# A nanobody against the LprI-domain protein of Methyloceanibacter methanicus

The surface this nanobody covers is mostly helical, with leucine, methionine, valine and alanine side chains bordered by charged residues. It belongs to the lysozyme inhibitor LprI N-terminal domain-containing protein of Methyloceanibacter methanicus. The structures and binding effects described here are all computed predictions, not measurements.

Target sequence: MLIVAWLLSLSVLSANADPEDGPDRLEAANKVIKKKSEELRTRCLENPDIYLPSDAPDYLQGELYERFCWCYGVNSARMGMAELIRKGADGVKSVRTADRYAHAKCYQQAVELGKQQ

Starting nanobody: QVQLQESGGGLVQAGGSLRLSCAASGSIDDFDLMGWYRQAPGKEREFVAAILVGFLTSYADSVKGRFTISRDNAKNTVYLQMNSLKPEDTAVYYCAVILSDDGGTEYWGQGTQVTVSS

The predicted pose of the binder on its target:
């Protein structure tokens, strides 16, 4: 609710009364988020040497690694889109920072989850 | 690397229309900015229009309602439809791409001249 209301409010204010900014833009944003999340997840799954630091615990493999990549893909895509909606063109420069934050968050969660085994 | 090639500029009378095109070589992501800037003689380069993720558009106030940016993802091409042109729209128009995955590396085309006569 709050995120939807925020997006609708931002769309109206940013576009200065563009009547097509409401629910159609939210649906378009969610479609792009899904596509980007799947692309990032796939890239993560195919490239563990890139996405895991060299000192990553040995248990970060198999299903736990897959869960990490799912977490990363969705969080990076959502946070990146949020920066683009909030900042417009300036948000492009923030996408890499959002990606790094999503990676660190999901990596820390995966490390902690693996310790519970 | 991204290389950008603009086309569609020219001489047009006030009130006329032009459509600019910019073809990008290389991989352009949905989160990358594609846009148009312009520079008139003796002035600094200024923002004209941008499109993000295929649907988030932004325009300079001076062109809002007259110019429309669009993107063809299959052709890796961005367009600027310019209607109701005014002499003050006379400038070199530059296509720009700003990459999202490396913190904002900017690529620029060589520019295309738009001249609007009275």
């Amino acid at each position: 609710m709050l995120i939807v209301a925020w997006l609708l409010s931002l769309s109206v204010l940013s576009a200065n009364a563009d009547p097509e900014d409401g629910p159609d833009r939210l649906e378009a944003a969610n479609k792009v988020i899904k596509k980007k999340s799947e692309e990032l997840r796939t890239r993560c799954l195919e490239n563990p040497d890139i996405y895991l630091p060299s000192d990553a615990p040995d248990y970060l493999q198999g299903e736990l690694y897959e869960r990490f990549c799912w977490c990363y893909g969705v969080n990076s895509a959502r946070m990146g889109m949020a920066e683009l909606i909030r900042k417009g063109a300036d948000g492009v420069k923030s996408v890499r920072t959002a990606d790094r934050y999503a990676h660190a968050k999901c990596y820390q969660q995966a490390v902690e989850l693996g310790k519970q085994q | 690397q991204v290389q950008l090639q603009e086309s569609g500029g020219g001489l047009v009378q006030a009130g006329g229309s032009l459509r600019l095109s910019c073809a990008a070589s290389g991989s352009i992501d949905d989160f990358d900015l594609m846009g148009w800037y312009r520079q008139a003689p003796g002035k600094e380069r200024e923002f004209v229009a941008a499109i993000l993720v295929g649907f988030l558009t932004s325009y300079a106030d001076s062109v809002k309602g007259r110019f429309t940016i669009s993107r063809d993802n299959a052709k890796n091409t961005v367009y600027l439809q310019m209607n109701s042109l005014k002499p003050e729209d006379t400038a070199v128009y530059y296509c720009a791409v700003i990459l999202s995955d490396d913190g904002g590396t900017e690529y620029w085309g060589q520019g295309t001249q738009v001249t609007v006569s009275s």

Residues are numbered sequentially along each chain, not by an antibody scheme. Every substitution is in the binder, and each variant is made from, and compared with, the best design so far.

## F55S

Problem: Phe55 in CDR2 rests against the target's Ala28, Ala29 and Met81. Does F55S make a better or a worse binder?

Solution: A much worse one, by prediction, so Phe55 stays. The variant cannot be placed reliably on the target. Alanines leave an open, nonpolar stretch of helix that a flat ring can cover, and a small, polar serine probably leaves it bare.

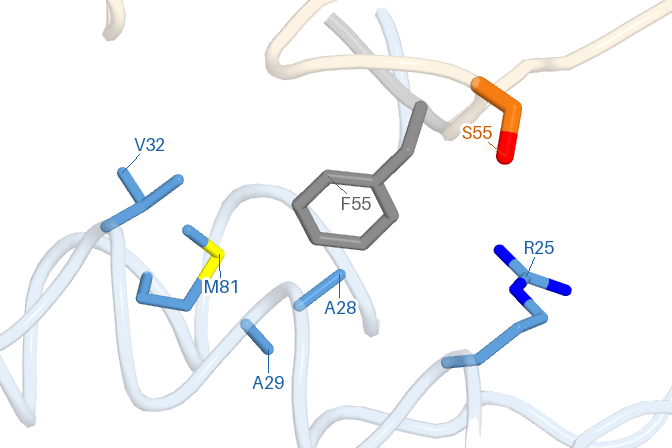
F55S near the target's Ala28, Ala29 and Met81, with the old side chain gray, the new one orange and target residues blue. In every panel, a dashed line is a polar contact in that particular model; the discussion ignores those that don't recur across predictions.

## F31L

Problem: Phe31 in CDR1 sits among the target's Lys36, Ala77, Gly80, Met81, Leu84 and Val95. Is F31L harmful or helpful to the complex?

Solution: Very harmful, the prediction says, and Phe31 is kept. No dependable binding arrangement emerges. Leucine is hydrophobic too, but probably lacks the size and flat face needed to fill the hollow over the target's Gly80.

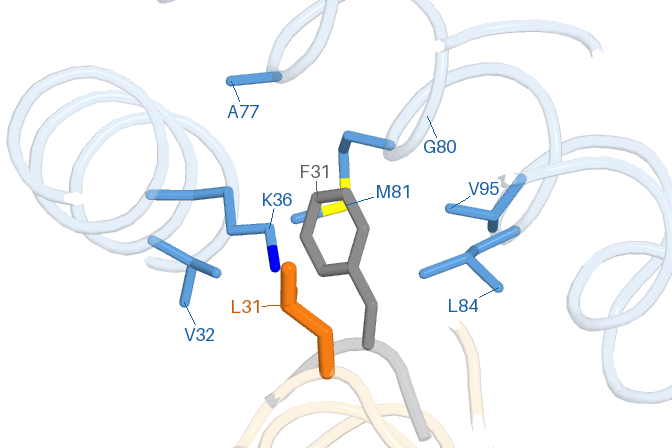
F31L laid onto the earlier design's pose, among the target's Lys36, Gly80, Met81, Leu84 and Val95.

## S100T

Problem: Ser100 in CDR3 touches the target's Val95. Would S100T compromise the binder's hold?

Solution: Yes, the predicted hold weakens, so serine remains. The variant's position on the target is uncertain. Threonine keeps the hydroxyl but adds a methyl branch beside the backbone, which may crowd this spot.

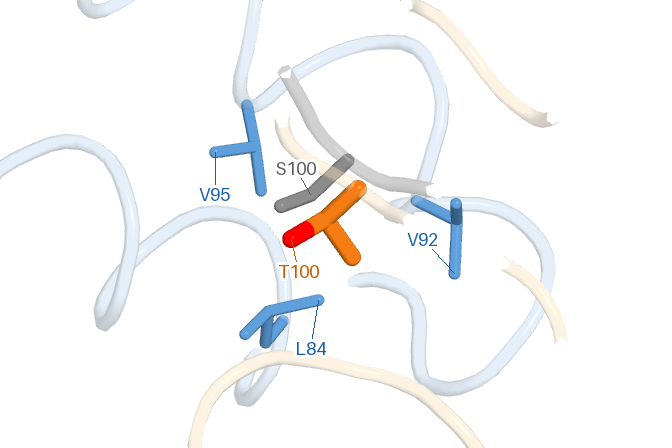
S100T near the target's Leu84, Val92 and Val95.

## L52R

Problem: Leu52 in CDR2 lies against the target's Leu84 and Gly88. How does L52R rate as a modification?

Solution: Beneficial for predicted binding, and this becomes the best design so far. Arg52 keeps both contacts, while the binder's framework residue Phe47 now meets the target's Ala89. Arginine's hydrocarbon stem can stand in for leucine, and its polar tip may better suit the exposed backbone of the target's loop at Gly88.

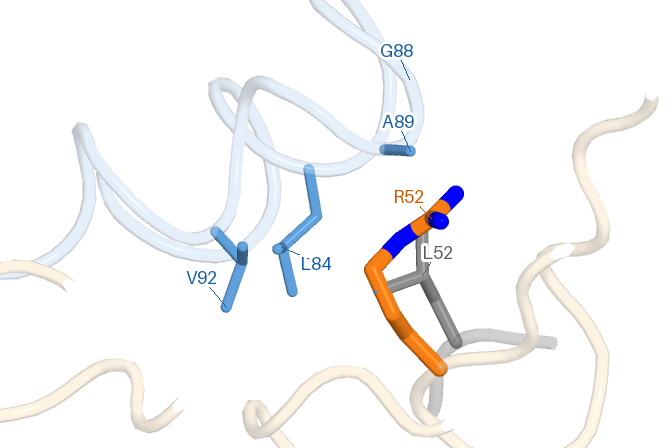
L52R beside the target's Leu84, Gly88 and Ala89.

## S58Y

Problem: Ser58 in CDR2 just grazes the target's Gly88 and Ala89. How would you describe the impact of S58Y on binding?

Solution: Strongly negative, as modelled, so Ser58 stays. The modelling yields no trustworthy complex. A light contact need not mean spare room, and the ring may run into the target's backbone.

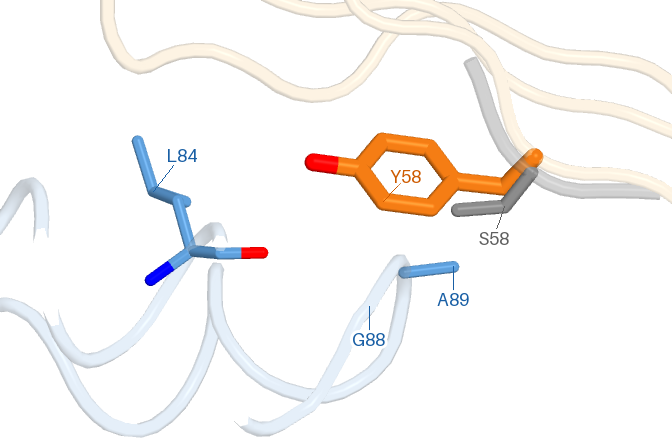
S58Y laid onto the earlier design's pose, near the target's Gly88 and Ala89.

## F31M

Problem: Phe31 occupies the hollow lined by the target's Lys36, Ala77, Gly80, Met81, Leu84 and Val95. Does F31M give a better or a worse binder?

Solution: A far worse predicted binder, and the substitution is dropped. Where it would sit is unclear. Methionine is nonpolar and adaptable, but like leucine it probably cannot replace a broad, rigid ring.

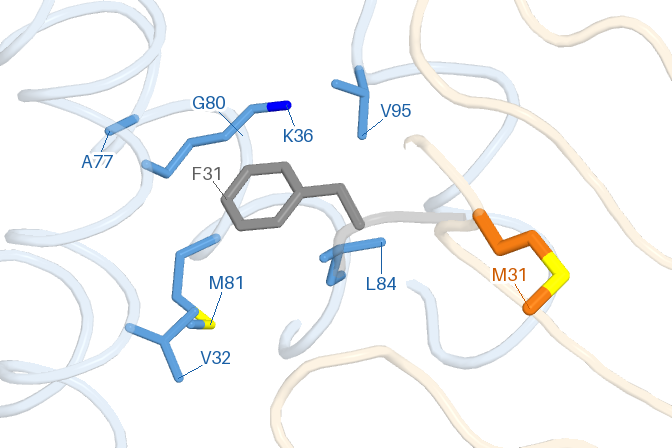
F31M laid onto the earlier design's pose, among the target's Ala77, Gly80, Met81 and Leu84.

## L33M

Problem: Leu33 in CDR1 nestles against the target's Ala89 and Val92. Is L33M harmful or helpful?

Solution: Severely harmful in the computed result, so Leu33 is retained. No reliable placement is found. Leucine's compact, branched shape may fit these small side chains in a way that the longer, more flexible methionine cannot.

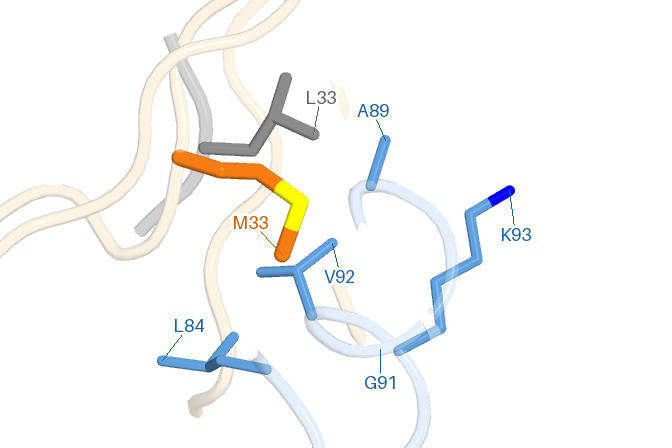
L33M laid onto the earlier design's pose, near the target's Ala89 and Val92.

## V53L

Problem: Val53 in CDR2 contacts the target's Val32 and Met81. Is V53L likely to compromise the hold?

Solution: Yes, a looser hold is expected, and the variant is set aside. Leu53 keeps the target's Met81 but trades Val32 for Leu84, while the binder's Arg52 loses its own contact with Leu84. The longer side chain seems to displace a neighbor instead of filling empty space.

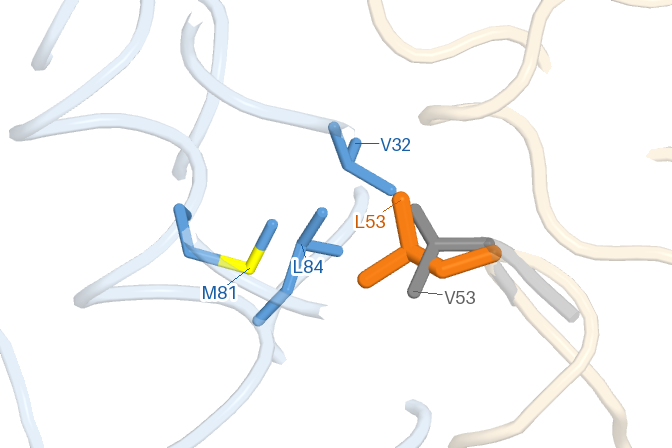
V53L among the target's Val32, Met81 and Leu84.

## D30Y

Problem: Asp30 in CDR1 forms a salt bridge with the target's Lys35. How does D30Y rate?

Solution: Very harmful to predicted binding, so Asp30 stays. The binder no longer settles convincingly on the target. Uncharged tyrosine cannot make the salt bridge, which probably matters, though its bulk could also contribute.

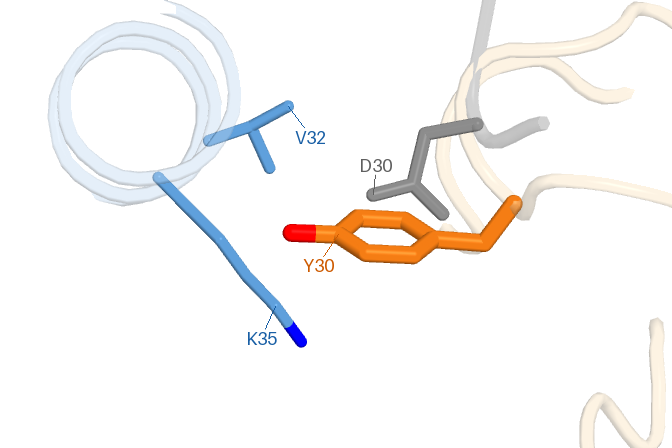
D30Y near the target's Val32 and Lys35.

## F55A

Problem: In the best design so far, Phe55 lies along the target's Arg25, Ala28 and Ala29. What is the impact of F55A?

Solution: Sharply negative, by prediction, and Phe55 is again kept. The modelled complex is unreliable. Since nonpolar alanine fares poorly just as serine does, the likely cause is the missing ring surface more than added polarity.

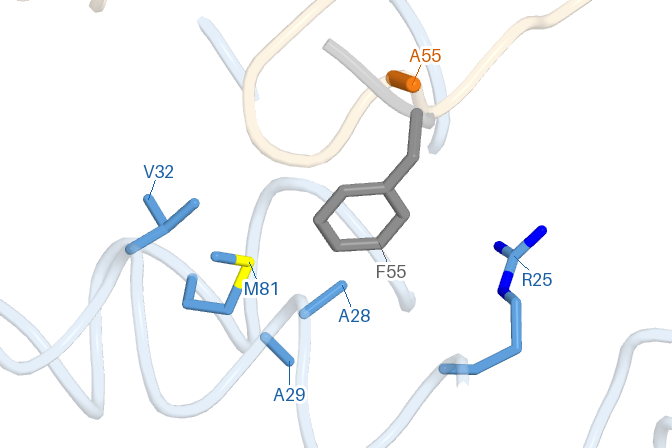
F55A laid onto the earlier design's pose, near the target's Arg25, Ala28 and Ala29.

## S58V

Problem: Ser58 brushes the target's Gly88 and Ala89. Does S58V leave a better or a worse binder?

Solution: A much worse one in the prediction, so serine remains. The variant finds no clear seat on the target. Valine and tyrosine both outsize serine, suggesting limited room, although serine's hydroxyl may also have a role that the contacts do not reveal.

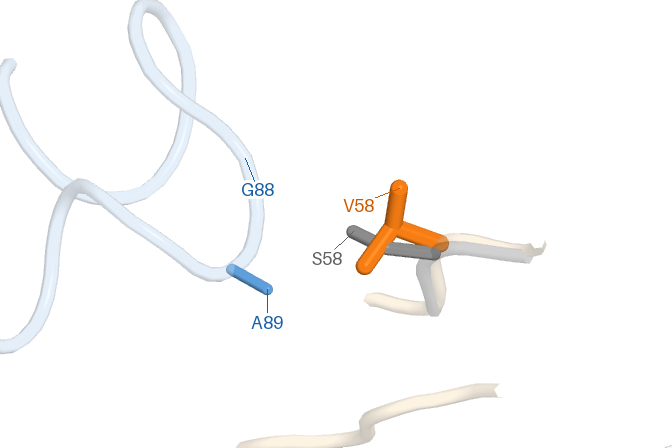
S58V laid onto the earlier design's pose, beside the target's Gly88 and Ala89.

## F31A

Problem: Phe31 reaches from the target's Lys36 across Ala77, Gly80, Met81 and Leu84 to Val95. Does F31A harm or help the complex?

Solution: It is predicted to do great harm and is not carried forward. No credible arrangement appears. A lone methyl would leave the hollow largely empty, consistent with the leucine and methionine variants in pointing to a need for the ring.

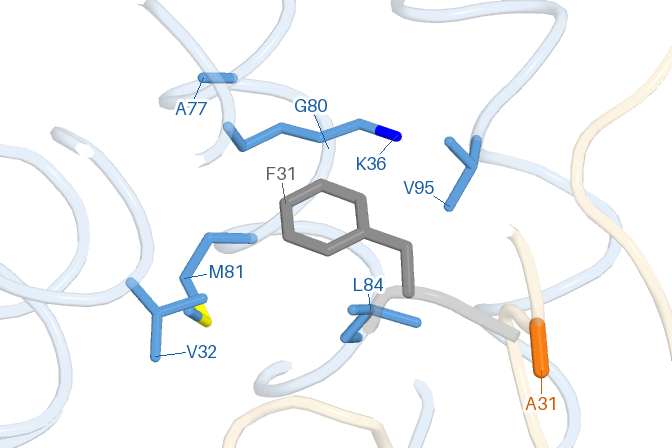
F31A laid onto the earlier design's pose, among the target's Lys36, Gly80, Met81 and Val95.

## V53A

Problem: Val53 presses against the target's Val32 and Met81. Would V53A compromise the hold?

Solution: No, the predicted hold tightens greatly, and this variant, with Arg52 and Ala53, becomes the best design so far. Ala53 only skims those target residues, but the binder's Arg52 gains a contact with the target's Ala89, and Phe55 regains Met81. With alanine ahead of valine and valine ahead of leucine, less bulk here apparently lets the rest of CDR2 settle closer.

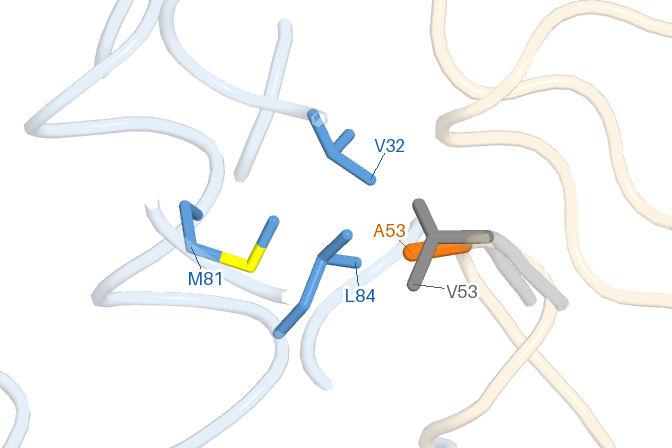
V53A near the target's Val32, Met81 and Leu84.

## A53P and S100R

Problem: Ala53 lightly touches the target's Val32 and Met81, and Ser100 touches Val95. How do A53P and S100R rate together?

Solution: Highly harmful, as computed, and neither is adopted. The variant has no well-defined position on the target. Proline could distort CDR2, and arginine could crowd CDR3 or repel the target's nearby Arg96, but their effects cannot be separated.

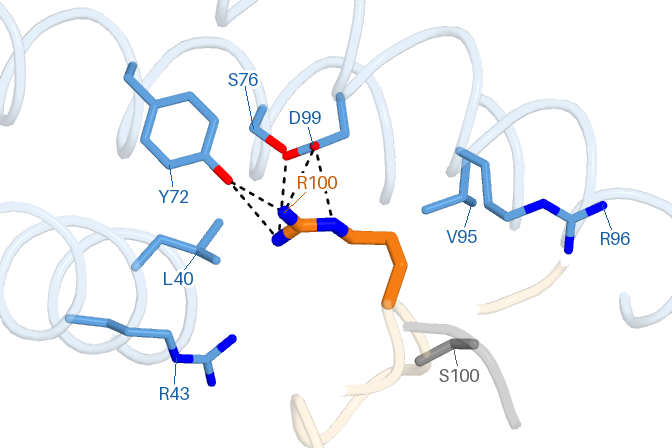
S100R near the target's Val95, Arg96 and Asp99.

## R52Q and D101Y

Problem: Arg52 contacts the target's Leu84, Gly88 and Ala89, and hydrogen-bonds to the Gly88 backbone. Asp101 in CDR3 forms a salt bridge with the target's Lys36. What is the joint impact of R52Q and D101Y?

Solution: Positive for predicted binding, and both join Ala53 in the best design so far. Gln52 keeps only the Leu84 contact, while Tyr101 gives up the salt bridge and lies against the target's Val95 and Asp99. The ring's added coverage may outweigh the lost polar bonds, or glutamine may fit more easily while remaining polar. Neither substitution can be credited alone.

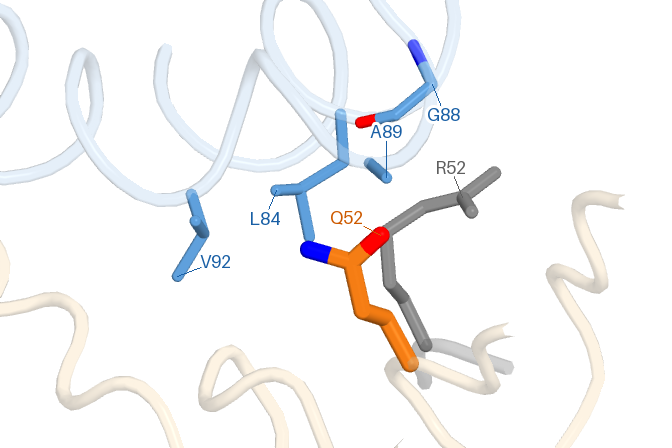
R52Q beside the target's Leu84, Gly88 and Ala89.

## S100H

Problem: Ser100 sits against the target's Val95, now with Tyr101 as its neighbor in the binder. Does S100H make a better or a worse binder?

Solution: A far worse one, the modelling suggests, so Ser100 stays. His100 still touches Val95, but Tyr101 loses the target's Val95 and Asp99. The binder's Asp30 also moves away from the target's like-charged Glu39, a relief that evidently does not compensate. Extra bulk at position 100 probably pushes CDR3 out of place, which would fit the threonine result too.

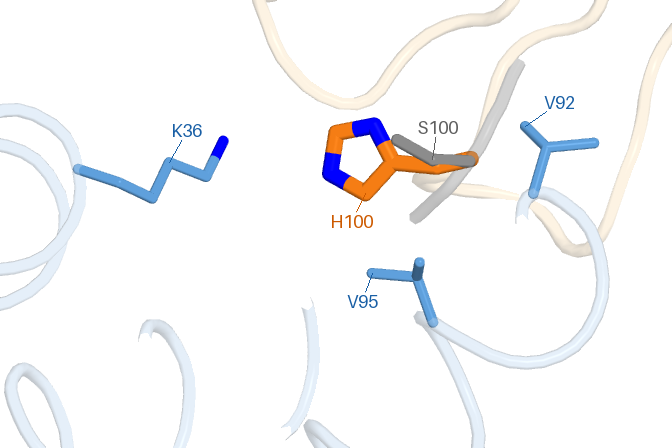
S100H near the target's Lys36, Val92 and Val95.

## Y101W

Problem: Tyr101 rests on the target's Val95 and Asp99. Is Y101W harmful or helpful?

Solution: Harmful, by prediction, so Tyr101 remains. Trp101 keeps both contacts and also reaches the target's Lys36 and Leu40, so the contacts do not explain the decline. The larger ring may fit awkwardly, or tyrosine's hydroxyl may be missed.

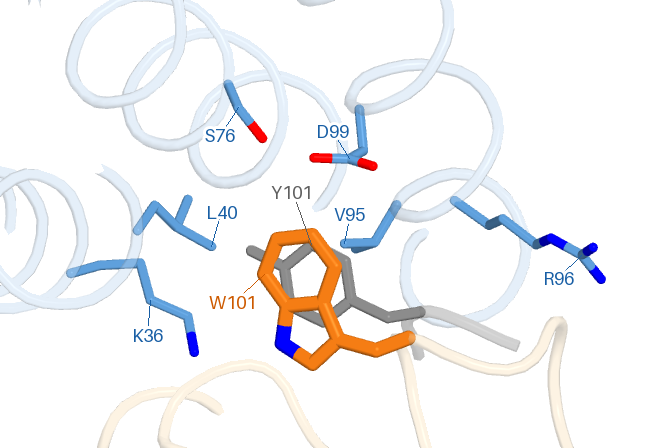
Y101W among the target's Lys36, Leu40, Val95 and Asp99.

## The resulting design

The best design overall differs from the start by L52Q, V53A and D101Y. Its predicted binding is far better than the starting nanobody's, and its interface is modelled with confidence.

Final nanobody: QVQLQESGGGLVQAGGSLRLSCAASGSIDDFDLMGWYRQAPGKEREFVAAIQAGFLTSYADSVKGRFTISRDNAKNTVYLQMNSLKPEDTAVYYCAVILSYDGGTEYWGQGTQVTVSS

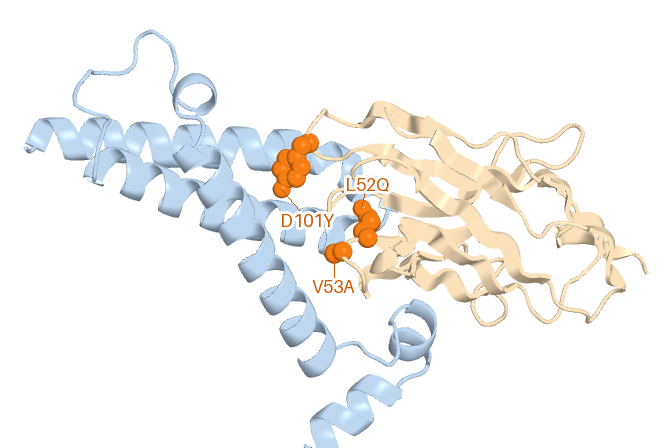
The final complex, with the target pale blue, the binder pale orange and the side chains that differ from the start as orange spheres.

## What this target wants from a binder

The predictions favor a hydrophobic center built on aromatic rings. The binder's Phe31 fills the hollow around the target's Gly80, Met81 and Leu84, and Phe55 covers the helix from Arg25 to Val32. Branched Leu33 suits the target's Ala89 and Val92. The binder's Phe47, Leu56 and Ile98 extend this nonpolar surface in the model, though no variant tests them.

Small side chains are favored in between: alanine at binder position 53 and serine at 58 and 100. Position 52 accepts a polar side chain that can still lie against the target's Leu84, either arginine or, in combination with Tyr101, glutamine. At 101, tyrosine is preferred to tryptophan.

At the rim, acidic binder residues meet the target's lysines, with Asp30 pairing with Lys35 and the untested Asp29 and Glu106 with Lys36 and Lys93. The predictions argue against replacing either the Phe31 or the Phe55 ring with something smaller, swapping Leu33 for methionine, trading Asp30 for a bulky neutral residue, or enlarging positions 53, 58 and 100.